Biochemist: Which surface of the Erythrobacter glutathione peroxidase does this nanobody cover?

The target sequence is MSDEKSNDVPPDHLSVNPRSPAFDAEVLQRGVGIRFKDRVRTDIEEYSISEGWVRVQAGKTVDRKGQPLTIKLTGPVEAWYEDLGDNPPVAKKE

The starting nanobody is EVQLVESGGGLVQAGESLRLSCAASGSISNIAMWGWYRQPPGKQREGVAAIWRDDRTTYAESVKGRFAISKANAKNTVYLQMNSLRPEDTAVYYCKVASIGGGYWGQGTQVTVSS

Computed backbone of the complex, before any changes:
Amino acid sequence: MSDEKSNDVPPDHLSVNPRSPAFDAEVLQRGVGIRFKDRVRTDIEEYSISEGWVRVQAGKTVDRKGQPLTIKLTGPVEAWYEDLGDNPPVAKKE
Amino acid sequence: EVQLVESGGGLVQAGESLRLSCAASGSISNIAMWGWYRQPPGKQREGVAAIWRDDRTTYAESVKGRFAISKANAKNTVYLQMNSLRPEDTAVYYCKVASIGGGYWGQGTQVTVSS
């Protein structure tokens, strides 16, 4: 059904940090594309579509657990799965 | 841009070992997972092993106890130690990294295990 494929979008909130409640190994393994403020980005550590932000590394600094420190950038976020070929469904805030 | 280059493949006899390496060119700082996949002749690509940013590992059931994944962060390199090789391990082995905003595959290295 085409409706199932058009609903196959990444979650609203996702993080690469294994300690984050938004960490999702199965989602990350599919590959997630991100557009932030109308530009495709490849440096995202975490995002929220509904809240309109991403997190990126703040230089090379790490916390006491070895995870990179991040800064939040606000703006529109769009996300899609990279395993769906051309023209995948896109999650975005209305 | 990131390129992944696998090496270490070859032809071996059953019971022997190989160590695969995958080196990333370029700077990629937001990797969530390094993985090894394989595509046996005439079959779909399948997952073999993964290592996560916090060093947790997962393995396909068919390779547990025989294969070990590891990484060297300072070298941007992930390894697959393959012991007790069997003819059914014959495949093209691919390295993959996954992050938010990008997933990258290597070009593959052939592993052939003869009986």

Structural biologist: It covers a target helix carrying A25, L28 and Q29, strands bearing V32, I34, E45 and Q57, and loops containing V16, P18, F23 and T42 to I44. Numbering is sequential along each chain, with no antibody scheme. All structures and binding effects here are computed, not measured, and may be mistaken. Each step is compared with the reference, the best design so far.

Biochemist: What does M33T do? The binder's M33, in CDR1, rests against target Q29.

Structural biologist: Predicted binding is weaker. Threonine holds no steady contact, and binder K96 loses its hydrogen bond to the Q29 backbone. The side chain is probably too short to reach the helix.

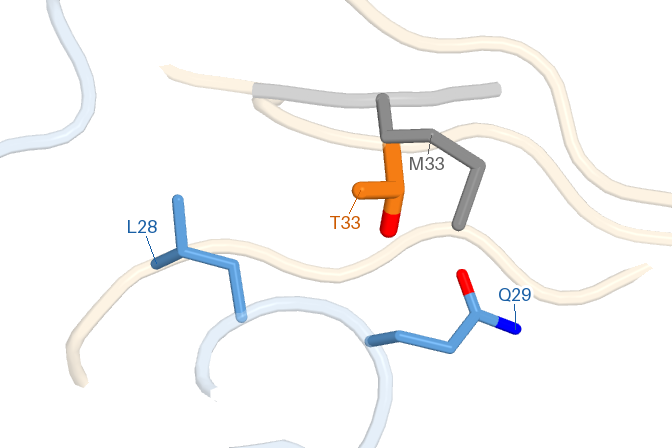
M33T near L28 and Q29, with the old side chain gray, the new one orange and target residues blue. In every panel, a dashed line is a polar contact in that particular model; the text counts only contacts that most of the models share.

Biochemist: And S99H, where the CDR3 serine only grazes target V32?

Structural biologist: The predicted effect is neutral, so the reference stays. Histidine lies against target D43 and hydrogen-bonds to E45 and Q57, but binder N30 loses its contacts with T42, D43 and I44. Gains and losses may cancel.

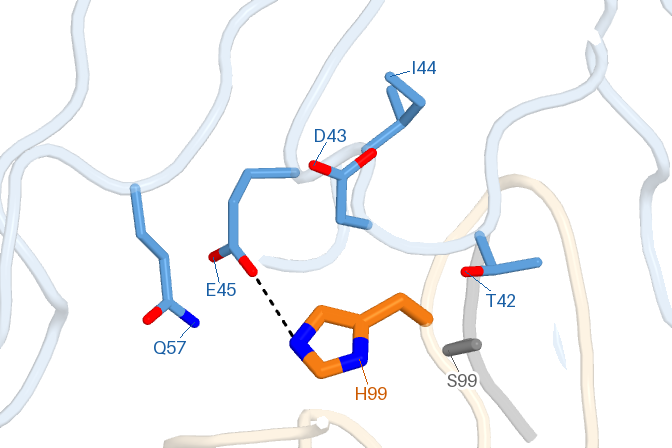
S99H with target T42 to E45 and Q57.

Biochemist: How about W52F+I100W? In CDR2, W52 covers target F23, A25 and Q29, while CDR3's I100 nestles among L14, S15, V16, L28, I34, I44 and Y47.

Structural biologist: The pair underperforms in silico. The pose shifts: F52 meets target F23, A25 and L28, and W100 lies along T42 to E45 and Q57. Tryptophan may be too bulky for the isoleucine's hydrophobic pocket, though neither mutation is tested alone.

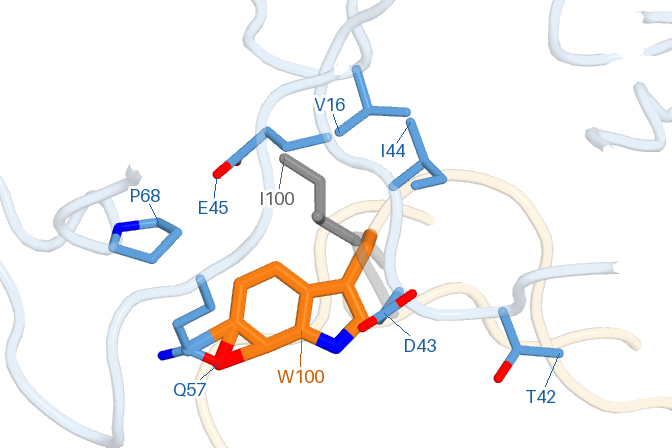
I100W with target V16, T42 to E45, Q57 and P68, the old binder overlaid on the new pose.

Biochemist: R53 in CDR2 touches target V16 and forms a salt bridge with E45. What happens with R53K?

Structural biologist: It is computed to be unfavorable. The model cannot place this variant reliably, so contacts offer no explanation. Lysine keeps the charge, but might miss arginine's reach and broad hydrogen-bonding tip.

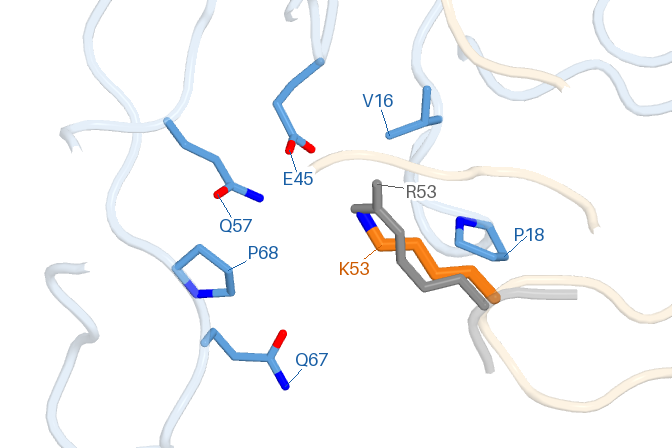
R53K with target V16, P18, E45 and Q57.

Biochemist: And S29N? This CDR1 serine hydrogen-bonds to target Q57 through both backbone and side chain.

Structural biologist: Predicted binding is essentially unchanged, and serine stays. Asparagine keeps the backbone bond and simply leans on Q57, suggesting that the side-chain bond contributes little.

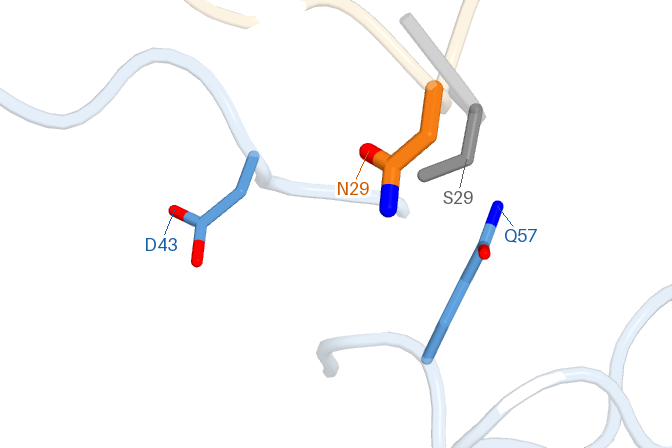
S29N with target D43 and Q57.

Biochemist: What about R53Q, at the arginine that contacts target V16 and E45?

Structural biologist: The predicted effect is negative. Glutamine only brushes target V16, N17 and P18. Binder Y37 gains a hydrogen bond to the target's Q29 backbone, but that apparently cannot replace the salt bridge.

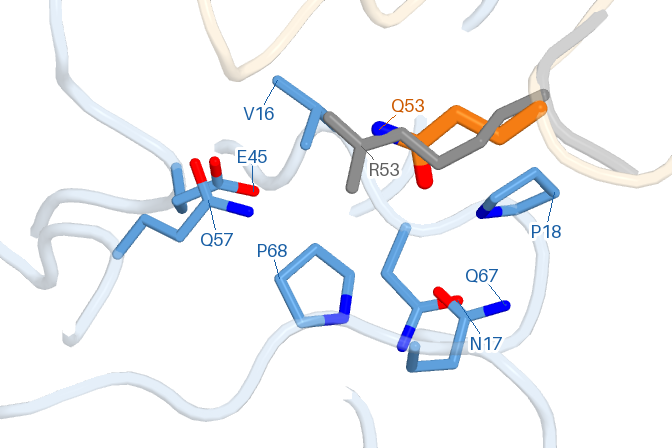
R53Q with target V16, N17, P18 and E45.

Biochemist: How does W52F+G102Y fare? W52 sits on target F23, A25 and Q29, and G102 in CDR3 hardly reaches V32 and E82.

Structural biologist: It outperforms the reference in silico and replaces it. F52 keeps all three partners, and Y102 settles against target T42. Binder Y37 and A50 now engage target Q29 and binder R56 meets F23, although binder N30 and I100 lose some contacts. A smaller ring seems sufficient at 52 and tyrosine adds surface, but the credit cannot be divided.

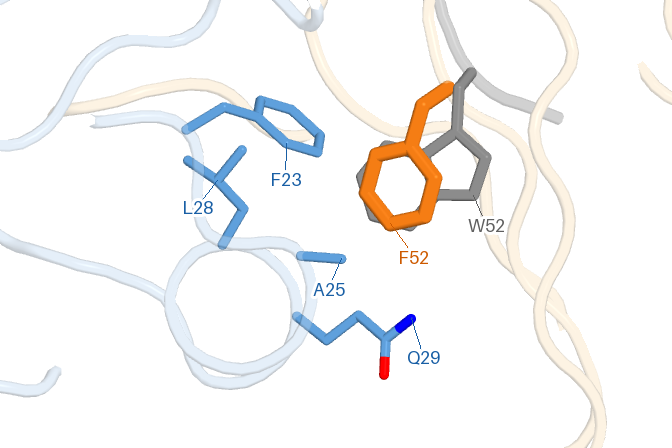
W52F with target F23, A25, L28 and Q29.

Biochemist: Then T58N+A98W? In this reference, CDR2's T58 hydrogen-bonds to target Q29, and CDR3's A98 skims L28.

Structural biologist: Together they are computed to be unfavorable. N58 has no stable partner, W98 presses on Q29, and binder Y37, A50 and R56 lose their new contacts. The missing hydrogen bond or crowding around Q29 could be responsible.

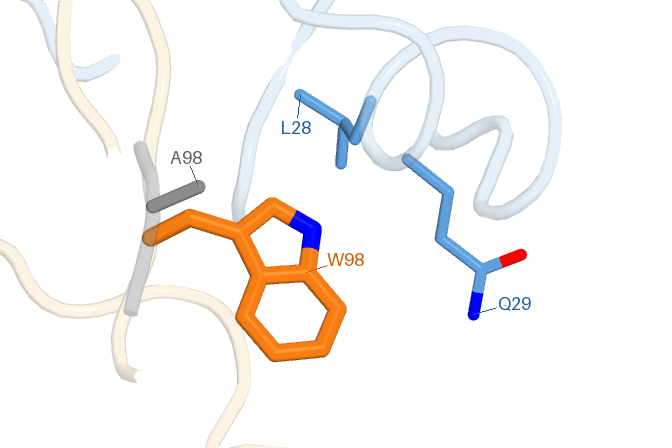
A98W with target L28 and Q29.

Biochemist: What does R53L do to the position that touches target V16 and pairs with E45?

Structural biologist: Predicted binding is much weaker. Leucine contacts target V16 and P18, but the salt bridge is gone, along with hydrogen bonds from binder N30 and Y37. A nonpolar side chain probably leaves the E45 carboxylate poorly compensated.

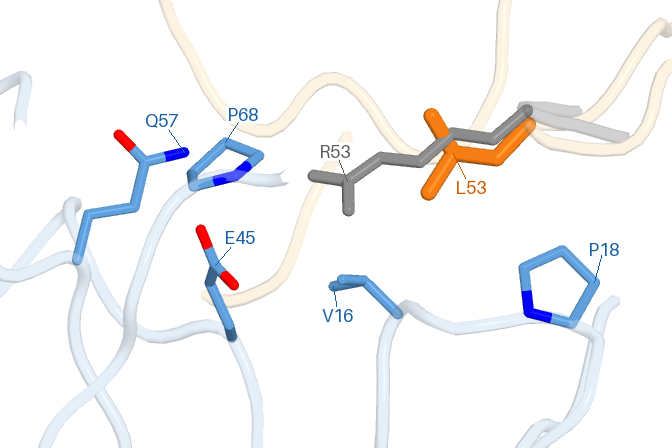
R53L with target V16, P18 and E45.

Biochemist: And M33F, at the methionine lying against target Q29?

Structural biologist: The predicted effect is positive, and this becomes the reference. Phenylalanine spans target L28 and Q29. Binder N30 and I100 recover contacts, while Y37, A50 and R56 give some up. The ring likely covers more of the helix than methionine or threonine can.

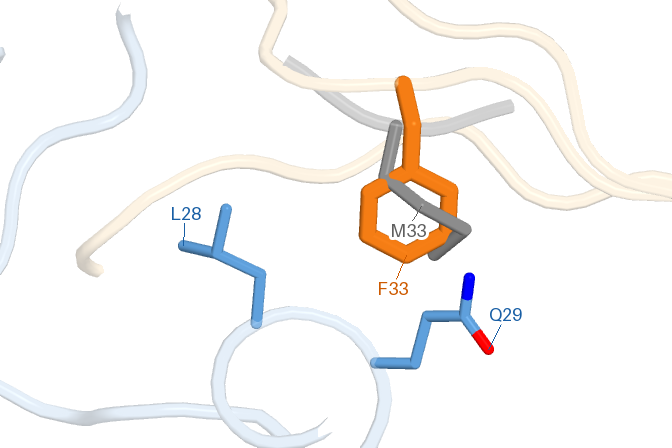
M33F with target L28 and Q29.

Biochemist: What about F52A? That ring rests on target F23, A25 and Q29.

Structural biologist: It underperforms badly in silico. Alanine makes no lasting contact, presumably leaving bare a largely nonpolar patch that either aromatic side chain covers.

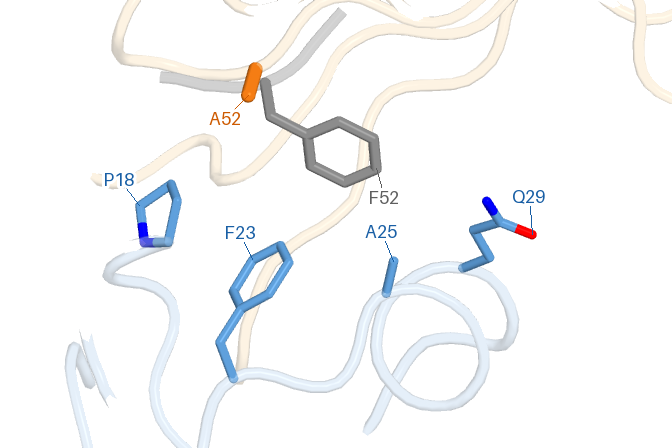
F52A with target P18, F23, A25 and Q29.

Biochemist: How does D54F+S99V compare? D54 in CDR2 leans on target P18, and S99 lightly touches V16, V32 and I44.

Structural biologist: The pair is computed to be about neutral and is not kept. F54 spreads over target P18, R19 and Q67, while V99 just grazes T42. Binder N30 and R53 lose contacts, which may offset the added surface.

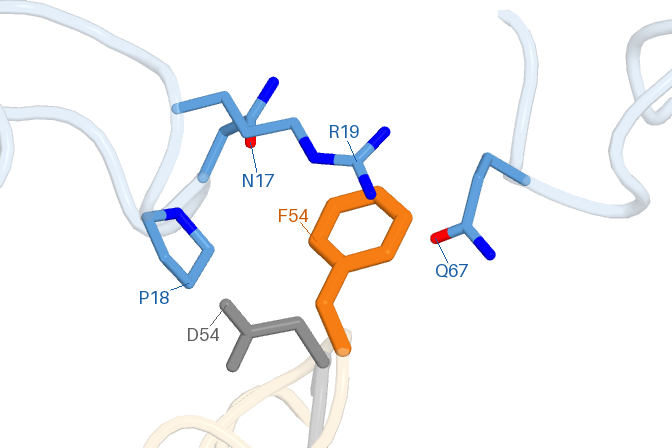
D54F with target N17, P18, R19 and Q67.

Biochemist: And N30Q? This CDR1 asparagine sits against target D43 and hydrogen-bonds to the I44 backbone.

Structural biologist: Predicted binding weakens. Glutamine still touches D43 but loses the bond to I44, even as binder T58 regains its bond to target Q29. The extra methylene probably carries the amide past its partner.

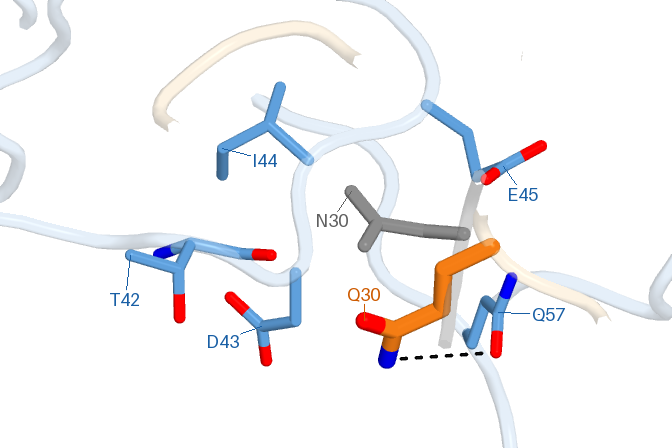
N30Q with target T42 to E45 and Q57.

Biochemist: What comes of R56N+G101K? CDR2's R56 brushes target P18 and F23, and CDR3's G101 makes a backbone-to-backbone hydrogen bond with V32.

Structural biologist: The predicted effect is negative. N56 has no steady contact. K101 touches target T42 and forms a salt bridge with E82, but the V32 bond disappears, and binder F33 and I100 both leave target L28. Glycine may let the loop fit closely, though R56N could also contribute.

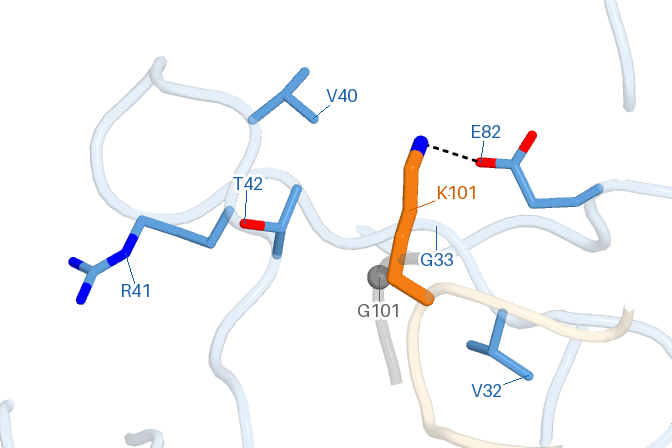
G101K with target V32, T42 and E82.

Biochemist: And F33D+Y102E? F33 covers target L28 and Q29, and Y102 lies on T42.

Structural biologist: That is computed to be strongly unfavorable. D33 scarcely reaches L28, while E102 still contacts T42. Lost helix coverage is a plausible cause, as is adding two negative charges near an acidic target.

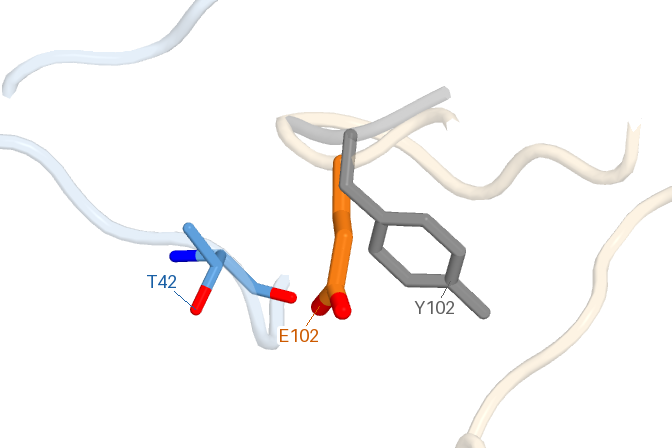
Y102E with target T42.

Biochemist: What about R53M? Here the arginine contacts target V16 and P18 and bridges to E45.

Structural biologist: Methionine underperforms in silico. It keeps V16 and P18 but cannot form the salt bridge, and binder N30, F33 and F52 each lose a contact. With the other replacements, this suggests that neither a long chain nor a positive charge alone matches arginine.

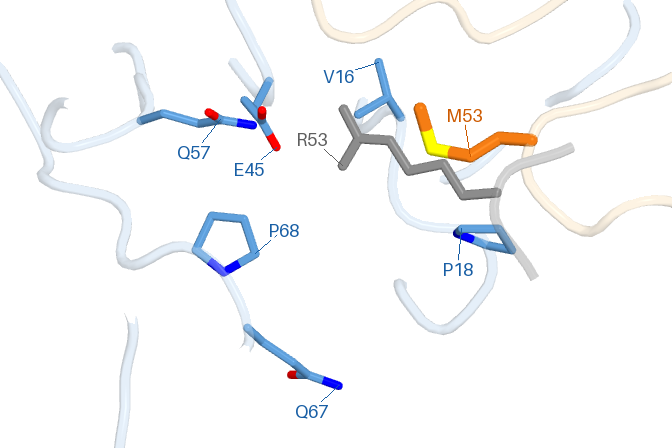
R53M with target V16, P18 and E45.

Biochemist: How does N30S do, at the asparagine touching target D43 and bonded to the I44 backbone?

Structural biologist: Predicted binding is stronger, making this the new reference. S30 fits against target D43 and E45 and hydrogen-bonds to the D43 backbone, E45 and Q57. Neighboring binder S29 gains a bond to the target's T42 backbone. The shorter side chain seems to let CDR1 tuck into this polar patch, consistent with the longer glutamine's result.

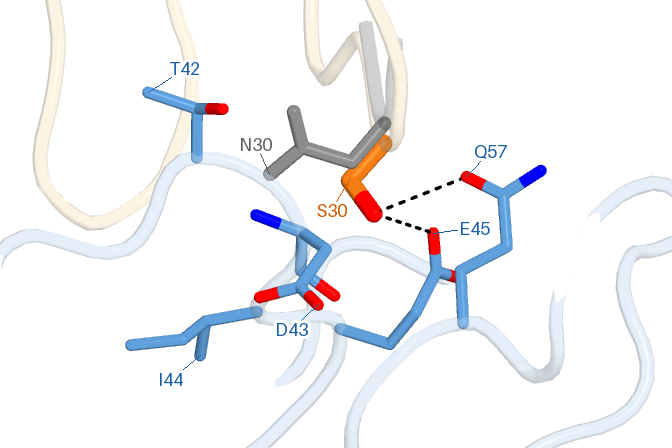
N30S with target T42 to E45 and Q57.

Biochemist: And F33S+A50F? F33 spans target L28 and Q29, and binder A50 also touches Q29.

Structural biologist: The predicted effect is strongly negative. S33 makes only glancing contact with the helix, F50 meets Q29, and binder S29 and S30 lose their hold on target T42 and D43. A ring at 50 apparently cannot stand in for one at 33, and may itself crowd the site.

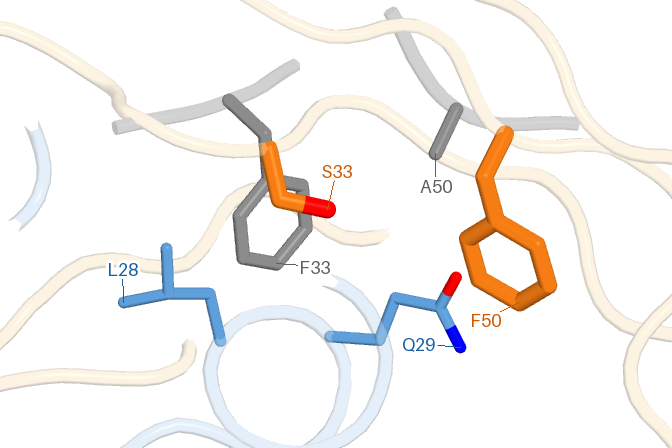
F33S+A50F with target L28 and Q29.

Biochemist: What about T58Q, where the threonine hydrogen-bonds to target Q29?

Structural biologist: It is computed to be unfavorable. Glutamine only skims Q29, and binder S29 and S30 again lose contacts with target T42 and D43. Threonine's short hydroxyl seems better placed than an amide, which also fits the paired T58N result.

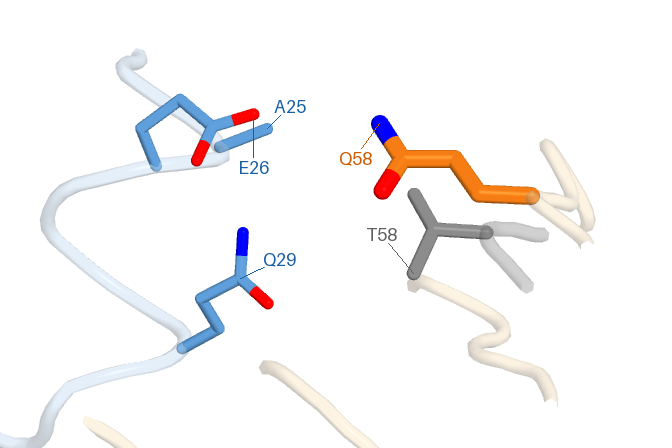
T58Q with target A25, E26 and Q29.

Biochemist: Which design is best overall?

Structural biologist: The one carrying N30S+M33F+W52F+G102Y. Its predicted binding is much stronger than the starting nanobody's, and its interface is modelled with confidence.

Its sequence is EVQLVESGGGLVQAGESLRLSCAASGSISSIAFWGWYRQPPGKQREGVAAIFRDDRTTYAESVKGRFAISKANAKNTVYLQMNSLRPEDTAVYYCKVASIGYGYWGQGTQVTVSS

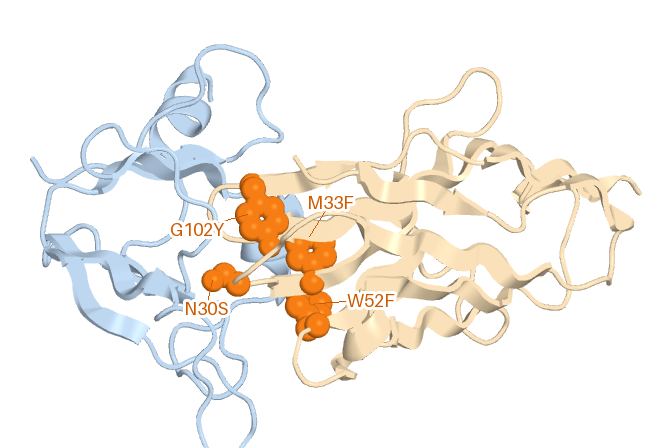
The final complex, with the target pale blue, the binder pale orange and side chains that differ from the start as orange spheres.

Biochemist: So what does this target want from a binder?

Structural biologist: The predictions favor aromatic rings at binder positions 33 and 52, covering target L28, Q29, A25 and F23. They favor arginine at 53 to pair with target E45, a small serine at 30 to hydrogen-bond with D43, E45 and Q57, and threonine at 58 for Q29.

In CDR3, the favored arrangement has isoleucine at 100 in the hydrophobic pocket, glycine at 101 pairing with the target's V32 backbone, and tyrosine at 102 on T42, although all three rest on paired mutations. Binder positions 29, 54 and 99 look more tolerant, but their extra contacts bring no predicted gain.

The predictions argue against small side chains at 33 or 52, replacing R53, and glutamine at 30 or 58. More tentatively, they disfavor tryptophan at 98 or 100 and acidic residues in place of the rings at 33 and 102.